Q: What chemical problem does the acyl carrier protein AcpXL, from Betaproteobacteria, pose for an antibody?

A: It is small and acidic overall, yet mixes arginines and greasy side chains among its carboxylates. A binder must cover nonpolar surface without burying unpartnered charges. Every structure and binding effect here is computed by a predictive model, not measured.

Q: The target sequence is: MEADEQIIEFLREELRSIKPALPRDWPLAAHFKQDLNLDSLDLVELVARIEQRYELMIPDADLPGFTSLEALHAYIVERVSA

The starting antibody Fv is: VH: QVQLVQSGAEVKKPGSSVKVSCKASGGTVILVNVSWVRQAPGQGLEWMGWIHTAAGITNYAQKFQGRVIITADESSNTAYMELNSLKSEDTAVYYCAKLIRFVSLSRRRSVTQALGIWGQGTMVTVSS VL: DIVLTQTPLSLPVSLGDQASISCRSSQSYLNEYGNTDLHWYLQKPGQSPKLLIYKVSDRASGVPDRFSGSGSGTDFTLKISRVEAEDLGVYFCSQLLPGKRWTFGAGTKLELK

In silico complex, binder last:
């Protein structure tokens, strides 16, 4: 069980801003492209907002792993703590 | 330029608590990545802990675990450090310091982090 | 955990002297990008610490080039080529540790003879 819902709430809010058609809630493991129909431009925009919010520099090589809220949450926790 | 302004000096009795504030101003920074560092009179610098306000994540030095609570209020761009069960040995100047990032323009992935912006310090005196 | 040892603890100088301060780490550490997050701070009397040198050798903004840092692994040095009155104070080295924690050396007081 994750202990920090603050990151998940941020990610949901930003994704709904980027793609308003998204439901209010969806599973943490739901695949951004396959299940939520997000495209590459949506993901690039989300990454930019994550970088700004959390003061991160996200390597391009890490982007293919950004497939769900669950994956992004784990990534952000690791990067801010490392 | 970002500045960190801390609350005023405090005189406390043993066994009580103190809460020091640290407000960021003069910049556009909304997210606060802040460490607390103390310095007893005539002594060196001792790192106490940090908070990443956007992530809600804290990390405390082992020595202060269980006595220190670091919090933040994003709406006021202010971080707080509370130290409980004060002892005379806790007499010190308490600093907040903001983590800043240095990125090499020649390599996007070359990142260095340092405590680059410091508050003016808050003297906390613990005496009976 | 990781301890930084500074020598000397007190360094009396005359203005115009060269000064050299050592910082030894009990354990080498590279951050996730392969950099050594070893930094130097100057604390002038009555002031808070200010960042002087970052990443072993890079001068912070506004720091004169008479300050230079060097070293690798566990051995690091700060040099001042010609000490000026404004350089007096206490110098601290600092190292970033896993978990974004920090440790500091005990400090070196640069003072007039």
């Amino acid at each position: 069980m994750e202990a920090d819902e603050q990151i998940i709430e941020f990610l949901r809010e930003e994704l709904r801003s980027i793609k308003p058609a998204l439901p209010r809630d969806w599973p943490l493991a739901a695949h951004f492209k396959q299940d939520l129909n997000l495209d590459s431009l949506d993901l690039v925009e989300l990454v930019a907002r994550i970088e700004q919010r959390y003061e991160l520099m996200i390597p391009d090589a890490d982007l293919p792993g950004f497939t769900s809220l669950e994956a992004l949450h784990a990534y952000i926790v690791e990067r801010v703590s490392a | 330029q970002v500045q960190l302004v801390q609350s005023g000096a405090e005189v406390k009795k043993p066994g009580s608590s103190v809460k020091v504030s640290c407000k960021a101003s003069g910049g556009t920074v909304i997210l606060v990545n802040v460490s607390w560092v103390r310095q007893a009179p005539g002594q060196g610098l001792e790192w106490m802990g940090w908070i990443h306000t956007a992530a809600g994540i804290t990390n405390y030095a082992q020595k202060f675990q269980g006595r220190v609570i670091i919090t933040a209020d994003e709406s006021s761009n202010t971080a707080y450090m509370e130290l409980n069960s004060l002892k005379s040995e806790d007499t010190a100047v308490y600093y907040c310091a903001k983590l800043i990032r240095f990125v090499s323009l020649s390599r996007r992935r070359s990142v260095t982090q340092a405590l680059g912006i410091w508050g003016q310090g808050t003297m906390v005196t613990v005496s009976s | 955990d990781i301890v930084l040892t500074q020598t000397p603890l007190s360094l009396p100088v005359s203005l115009g002297d060269q000064a050299s301060i050592s910082c030894r780490s009990s354990q080498s550490y590279l951050n996730e990008y392969g950099n050594t997050d070893l930094h130097w701070y100057l604390q002038k009397p009555g002031q808070s610490p200010k960042l002087l040198i970052y990443k072993v050798s890079d001068r912070a903004s506004g720091v004169p080039d008479r300050f230079s840092g060097s070293g690798s692994g566990t051995d690091f040095t700060l040099k001042i080529s010609r000490v000026e009155a404004e350089d007096l104070g206490v110098y601290f080295c600092s190292q970033l540790l896993p978990g974004k924690r920090w440790t500091f050396g005990a400090g070196t007081k640069l003072e007039l003879k």

Numbering runs sequentially along each chain. Does heavy-chain Ile57 to Phe, in CDR-H2, help or hurt?

A: It is predicted to hurt. Neither this candidate nor the starting design can be placed reliably on the target, so contacts cannot explain why. Ile57 stays.

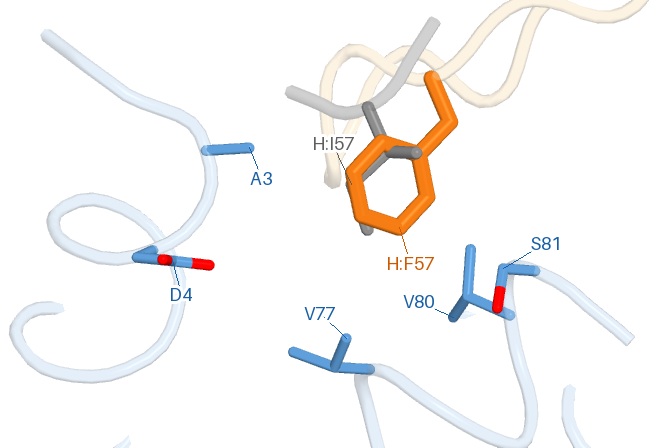
Heavy-chain Ile57 to Phe with target Ala3, Val80 and Ser81; close-ups show the old side chain gray, the new one orange and target residues blue. Dashes in these pictures mark polar contacts in a single prediction; the text follows the consensus of the predictions, so the two can differ.

Q: What's the binding verdict on light-chain Glu32 to Ile, in CDR-L1?

A: Favorable: stronger predicted binding. A credible pose emerges, with isoleucine resting against target Arg79 and Ala82. Their nonpolar portions probably suit a hydrocarbon better than a carboxylate. This becomes the best design so far.

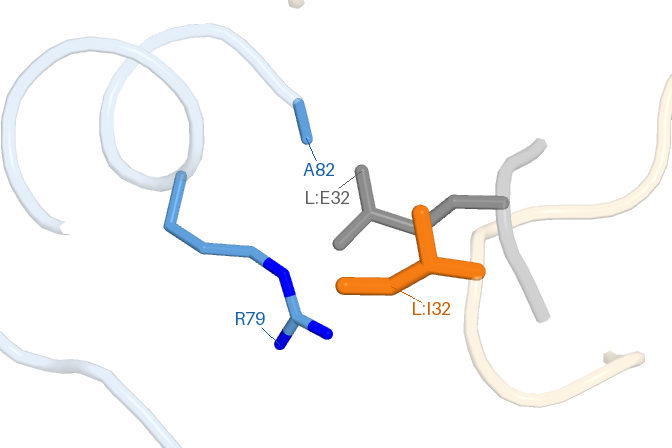
Light-chain Glu32 to Ile, with target Arg79 and Ala82.

Q: Does swapping the neighboring light-chain Tyr33 to Arg reduce binding?

A: Yes, sharply, in the prediction. Tyrosine lies against target Met57 and hydrogen-bonds to its backbone, whereas arginine leaves no dependable pose. Repulsion from target Arg79 may contribute. The swap is dropped.

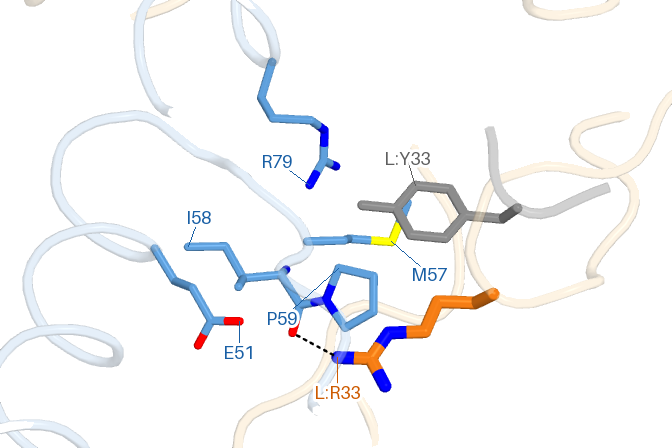
Light-chain Tyr33 to Arg, with target Met57, Pro59 and Arg79.

Q: True or false: heavy-chain Gly56 to Ser, in CDR-H2, makes a weaker binder.

A: False, it is predicted to be stronger, and serine is kept. Glycine only grazes target Ala3 and Gln6; serine sits against Ala3 and hydrogen-bonds to Gln6. The gain could come from those contacts or from a less flexible loop.

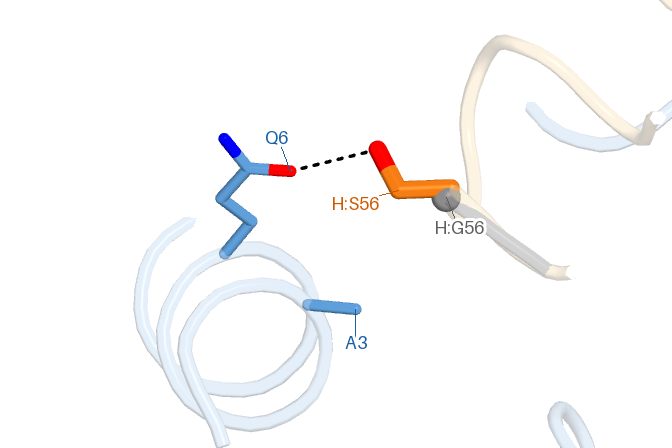
Heavy-chain Gly56 to Ser, with target Ala3 and Gln6.

Q: Can heavy-chain His52 to Arg, also in CDR-H2, be regarded as beneficial?

A: No, it is predicted to be highly detrimental. Histidine nestles against target Tyr54 and Val80 and hydrogen-bonds to the Tyr54 backbone. With arginine the pose becomes uncertain, perhaps because a long, charged side chain cannot fit there. His52 stays.

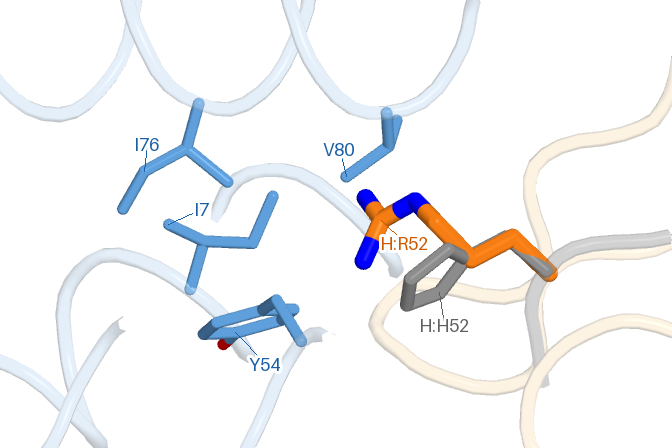
Heavy-chain His52 to Arg, laid onto the earlier design's pose, with target Tyr54 and Val80.

Q: Does heavy-chain His52 to Ile help or hurt?

A: It hurts predicted binding badly and is rejected. Again no reliable pose remains. Isoleucine's side chain cannot hydrogen-bond, and the two replacements together suggest this spot needs histidine's compact, flat, polar ring.

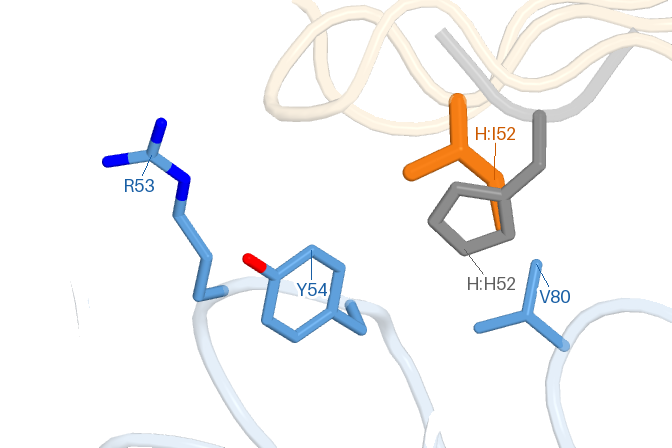
Heavy-chain His52 to Ile, with target Arg53, Tyr54 and Val80.

Q: What's the verdict on light-chain Pro98 to Lys, in CDR-L3?

A: Unfavorable: much weaker modelled binding. Proline has no lasting target contact, yet lysine leaves the complex unsettled. Proline may hold the loop in shape for its neighbors, and it remains.

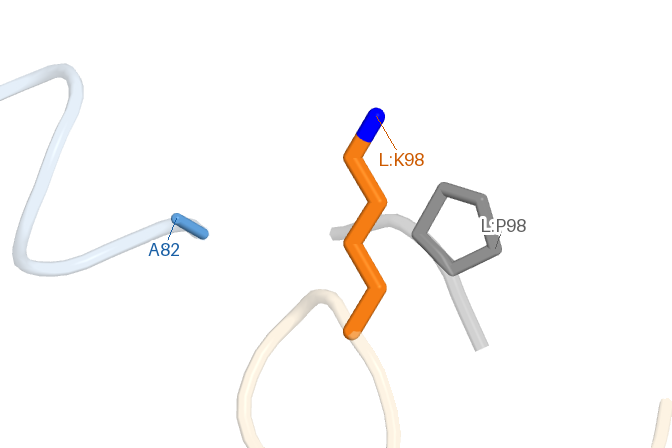
Light-chain Pro98 to Lys, with target Ala82.

Q: Does light-chain Tyr33 to Asp reduce binding?

A: No, predicted binding increases. Tyrosine lies against target Met57 and Pro59 and hydrogen-bonds to Arg79 and the Met57 backbone. Aspartate merely brushes Arg79, while light-chain Lys100 gains a hydrogen bond to the target's Ala82 backbone. Negative charge near Arg79 plausibly helps, which also fits arginine's poor showing here. Asp33 carries forward.

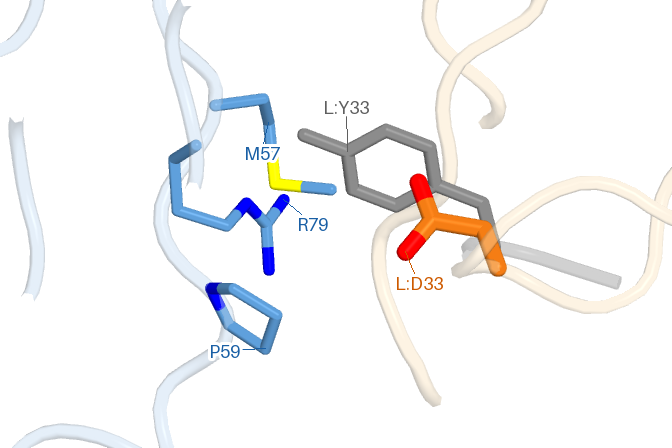
Light-chain Tyr33 to Asp, with target Met57, Pro59 and Arg79.

Q: True or false: heavy-chain Arg101 to Asn, in CDR-H3, weakens binding.

A: False, computed binding strengthens, making this the best design so far. Asparagine keeps the hydrogen bond to the target's Glu55 backbone but leans on Met57 instead of Glu55. The shorter side chain may fit more comfortably, though other contacts shift too. Light-chain Ile32 reaches target Glu78, heavy-chain Trp50 and Arg109 stop packing against target Ser81 and Met57 respectively, and light-chain Lys100 loses its bond to the target's Val80 backbone.

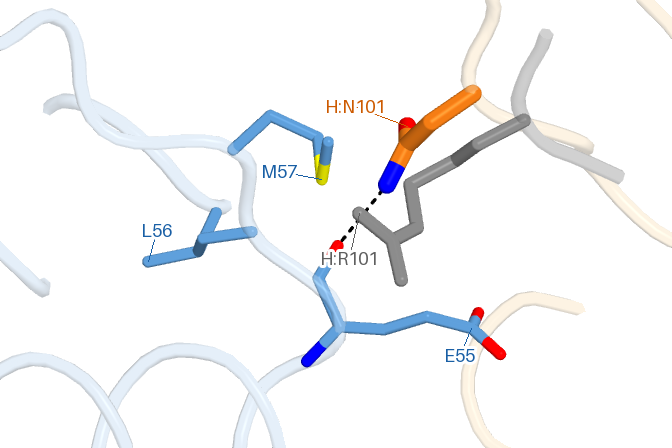
Heavy-chain Arg101 to Asn, with target Glu55, Leu56 and Met57.

Q: Can light-chain Leu97 to Met, in CDR-L3, be called beneficial?

A: No, it is predicted to be inconsequential. Leucine skims target Ala82, and methionine makes no persistent contact. A backbone hydrogen bond with target Ser81 passes from light-chain Gly99 to Lys100, which also settles against Ser81, apparently an even trade. Leu97 stays.

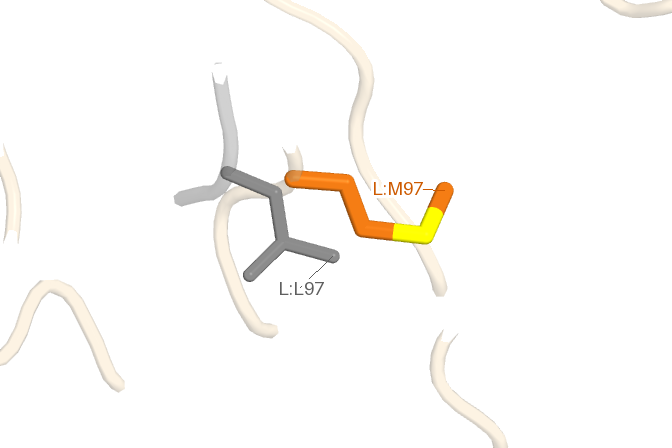
Light-chain Leu97 to Met, with no target residue close enough to draw.

Q: Does heavy-chain Ile57 to Val help or hurt?

A: Neither, by prediction. Isoleucine lightly touches target Val80 and Ser81. Valine grazes only Ser81, while heavy-chain Ala55 picks up Val80, possibly compensating. The swap is not kept.

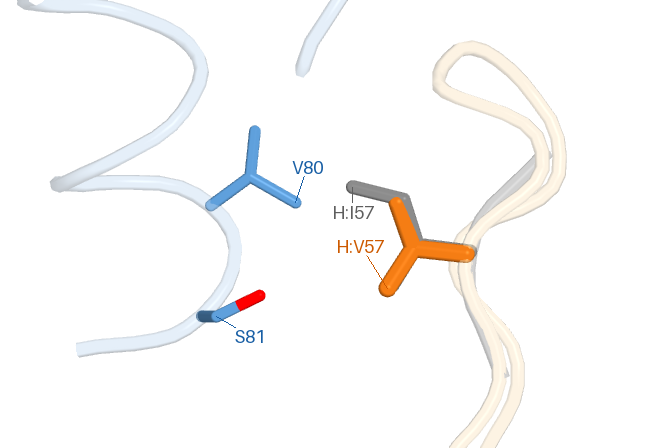
Heavy-chain Ile57 to Val, with target Val80 and Ser81.

Q: What's the verdict on heavy-chain Ala54 to Gln, in CDR-H2?

A: Unfavorable: weaker expected binding. Both residues sit against target Arg53 and Tyr54. Glutamine adds a hydrogen bond to Arg53, and heavy-chain Val32 gains contact with Tyr54, but heavy-chain Glu74 in the framework loses its salt bridge to Arg53. The new bond seems to displace a more valuable one, so alanine remains.

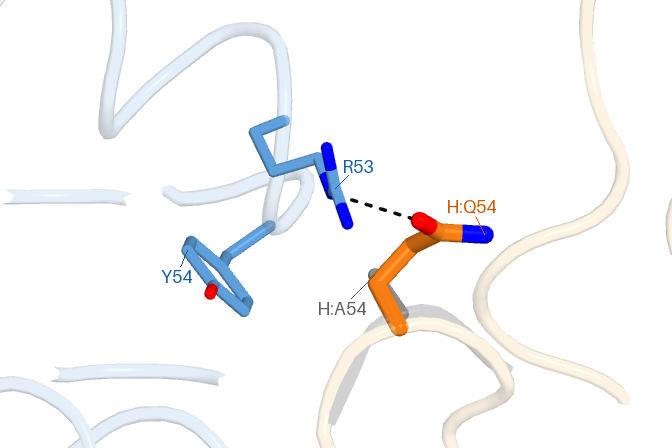
Heavy-chain Ala54 to Gln, with target Arg53 and Tyr54.

Q: Does heavy-chain Asn101 to Thr reduce binding?

A: Yes, predicted binding falls. Threonine sustains neither the bond to the target's Glu55 backbone nor the Met57 contact, probably for lack of reach. Asn101 stays.

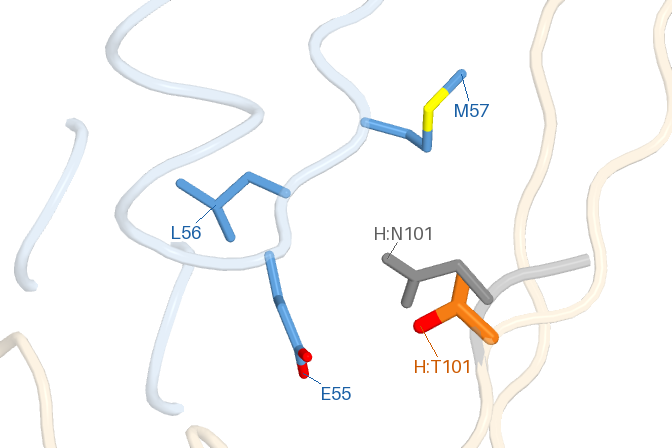
Heavy-chain Asn101 to Thr, with target Glu55, Leu56 and Met57.

Q: True or false: heavy-chain Arg109 to Asp, in CDR-H3, makes a weaker binder.

A: True, far weaker in the model. Arginine brushes target Pro59 and Asp60, aspartate only Pro59, and heavy-chain Asn33 loses its hydrogen bond to target Glu55. Reversing a charge beside acidic surface is likely costly even where contact is slight. Arg109 is retained.

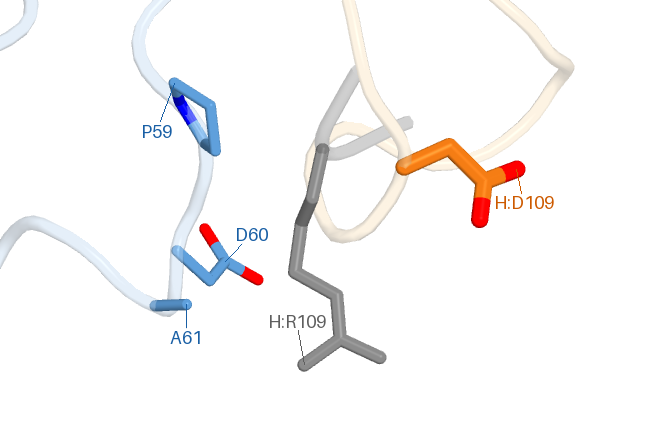
Heavy-chain Arg109 to Asp, with target Pro59, Asp60 and Ala61.

Q: Is heavy-chain Ile30 to Asn, in CDR-H1, beneficial?

A: No, its predicted effect is negligible. Either residue just skirts target Glu55, so polarity seems to matter little here. The best design so far is unchanged.

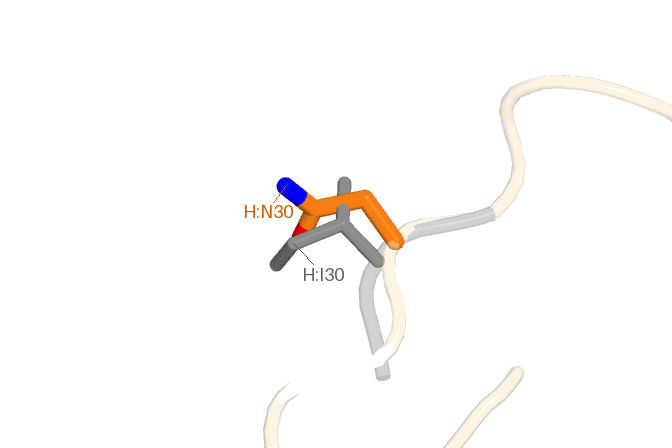
Heavy-chain Ile30 to Asn, with no target residue near enough to show.

Q: Does heavy-chain Asn101 to Gly help or hurt?

A: It hurts modelled binding and is discarded. Glycine loses the bond to the target's Glu55 backbone and scarcely reaches Met57. Light-chain Lys100 regains its bond to the target's Val80 backbone, apparently too little to compensate.

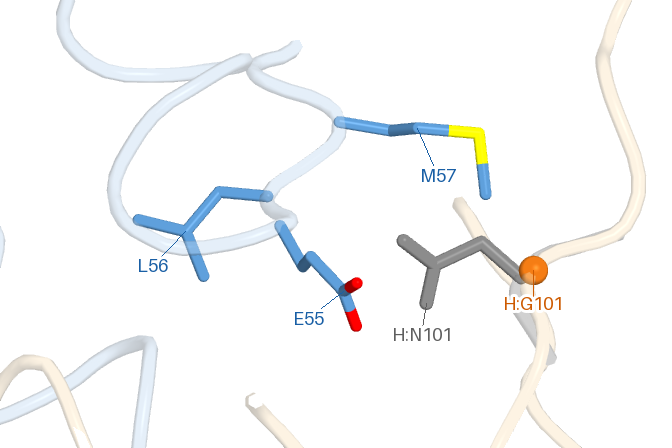
Heavy-chain Asn101 to Gly, with target Glu55, Leu56 and Met57.

Q: What's the verdict on heavy-chain Ser56 to Asn?

A: Indifferent: no real predicted change, so serine stays. Asparagine gives up the hydrogen bond to target Gln6 and only grazes it and Ala3. Serine's earlier gain may therefore owe more to replacing flexible glycine than to that bond.

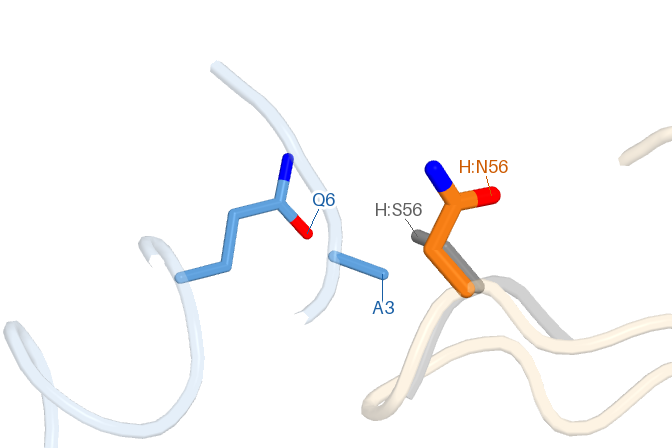
Heavy-chain Ser56 to Asn, with target Ala3 and Gln6.

Q: Does heavy-chain Ile57 to Ala reduce binding?

A: Yes, predicted binding drops greatly, and Ile57 stays. Its light touch on target Val80 and Ser81 disappears, although heavy-chain Ala55 and Trp50 pick those residues up. Farther away, heavy-chain Asn33 loses its bond to target Glu55. Light-chain Ile32 loses its packing with target Ala82, light-chain Gly99 loses its backbone bond with Ser81, and light-chain Asp33 nears the like-charged target Asp62. Given the valine and phenylalanine results, a medium, branched side chain may brace the whole arrangement.

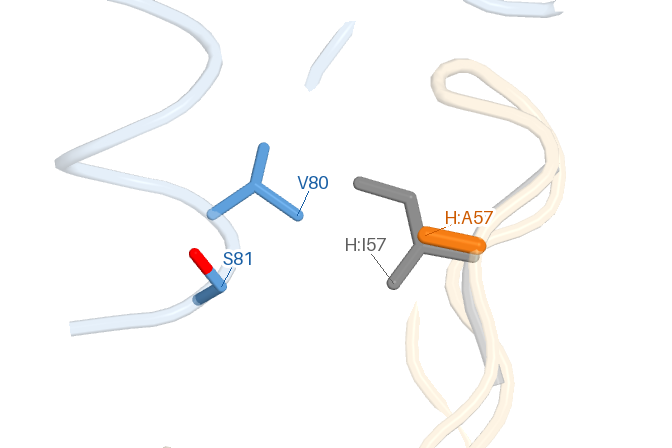
Heavy-chain Ile57 to Ala, with target Val80 and Ser81.

Q: Which design comes out best overall?

A: The one combining heavy-chain Gly56 to Ser and Arg101 to Asn with light-chain Glu32 to Ile and Tyr33 to Asp. It is predicted to bind far better than the start, with moderate confidence in its interface.

Its sequence is: VH: QVQLVQSGAEVKKPGSSVKVSCKASGGTVILVNVSWVRQAPGQGLEWMGWIHTAASITNYAQKFQGRVIITADESSNTAYMELNSLKSEDTAVYYCAKLINFVSLSRRRSVTQALGIWGQGTMVTVSS VL: DIVLTQTPLSLPVSLGDQASISCRSSQSYLNIDGNTDLHWYLQKPGQSPKLLIYKVSDRASGVPDRFSGSGSGTDFTLKISRVEAEDLGVYFCSQLLPGKRWTFGAGTKLELK

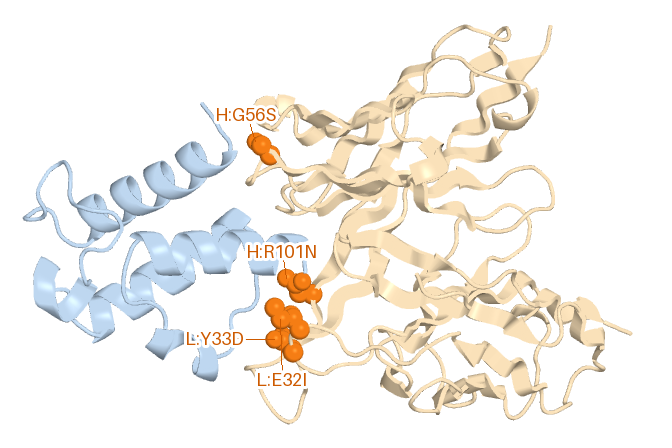
The whole final complex, with the target pale blue, the binder pale orange and side chains that differ from the start as orange spheres.

Q: What does this target want from a binder?

A: Around target Arg53, Tyr54 and Val80, the predictions favor a polar ring at heavy-chain His52 and a small residue at Ala54, supported by heavy-chain Trp50, Ala55 and the Glu74 salt bridge. Target Glu55 takes polar partners in heavy-chain Asn33, Lys98 and Asn101, whose amide outperforms the alternatives tried. Heavy-chain Val103 and Val111 help cover target Met57. Near the target's C-terminus, the predictions favor nonpolar light-chain Ile32, acidic Asp33, which forms a salt bridge with target Arg79 in the final model, and hydrogen bonds from light-chain Gly99 and Lys100 to the target backbone.

They disfavor positive charge at light-chain 33, negative charge at heavy-chain 109, a tiny or aromatic residue at heavy-chain 57, and lysine in place of light-chain Pro98. Even residues that hardly meet the target can be costly to change.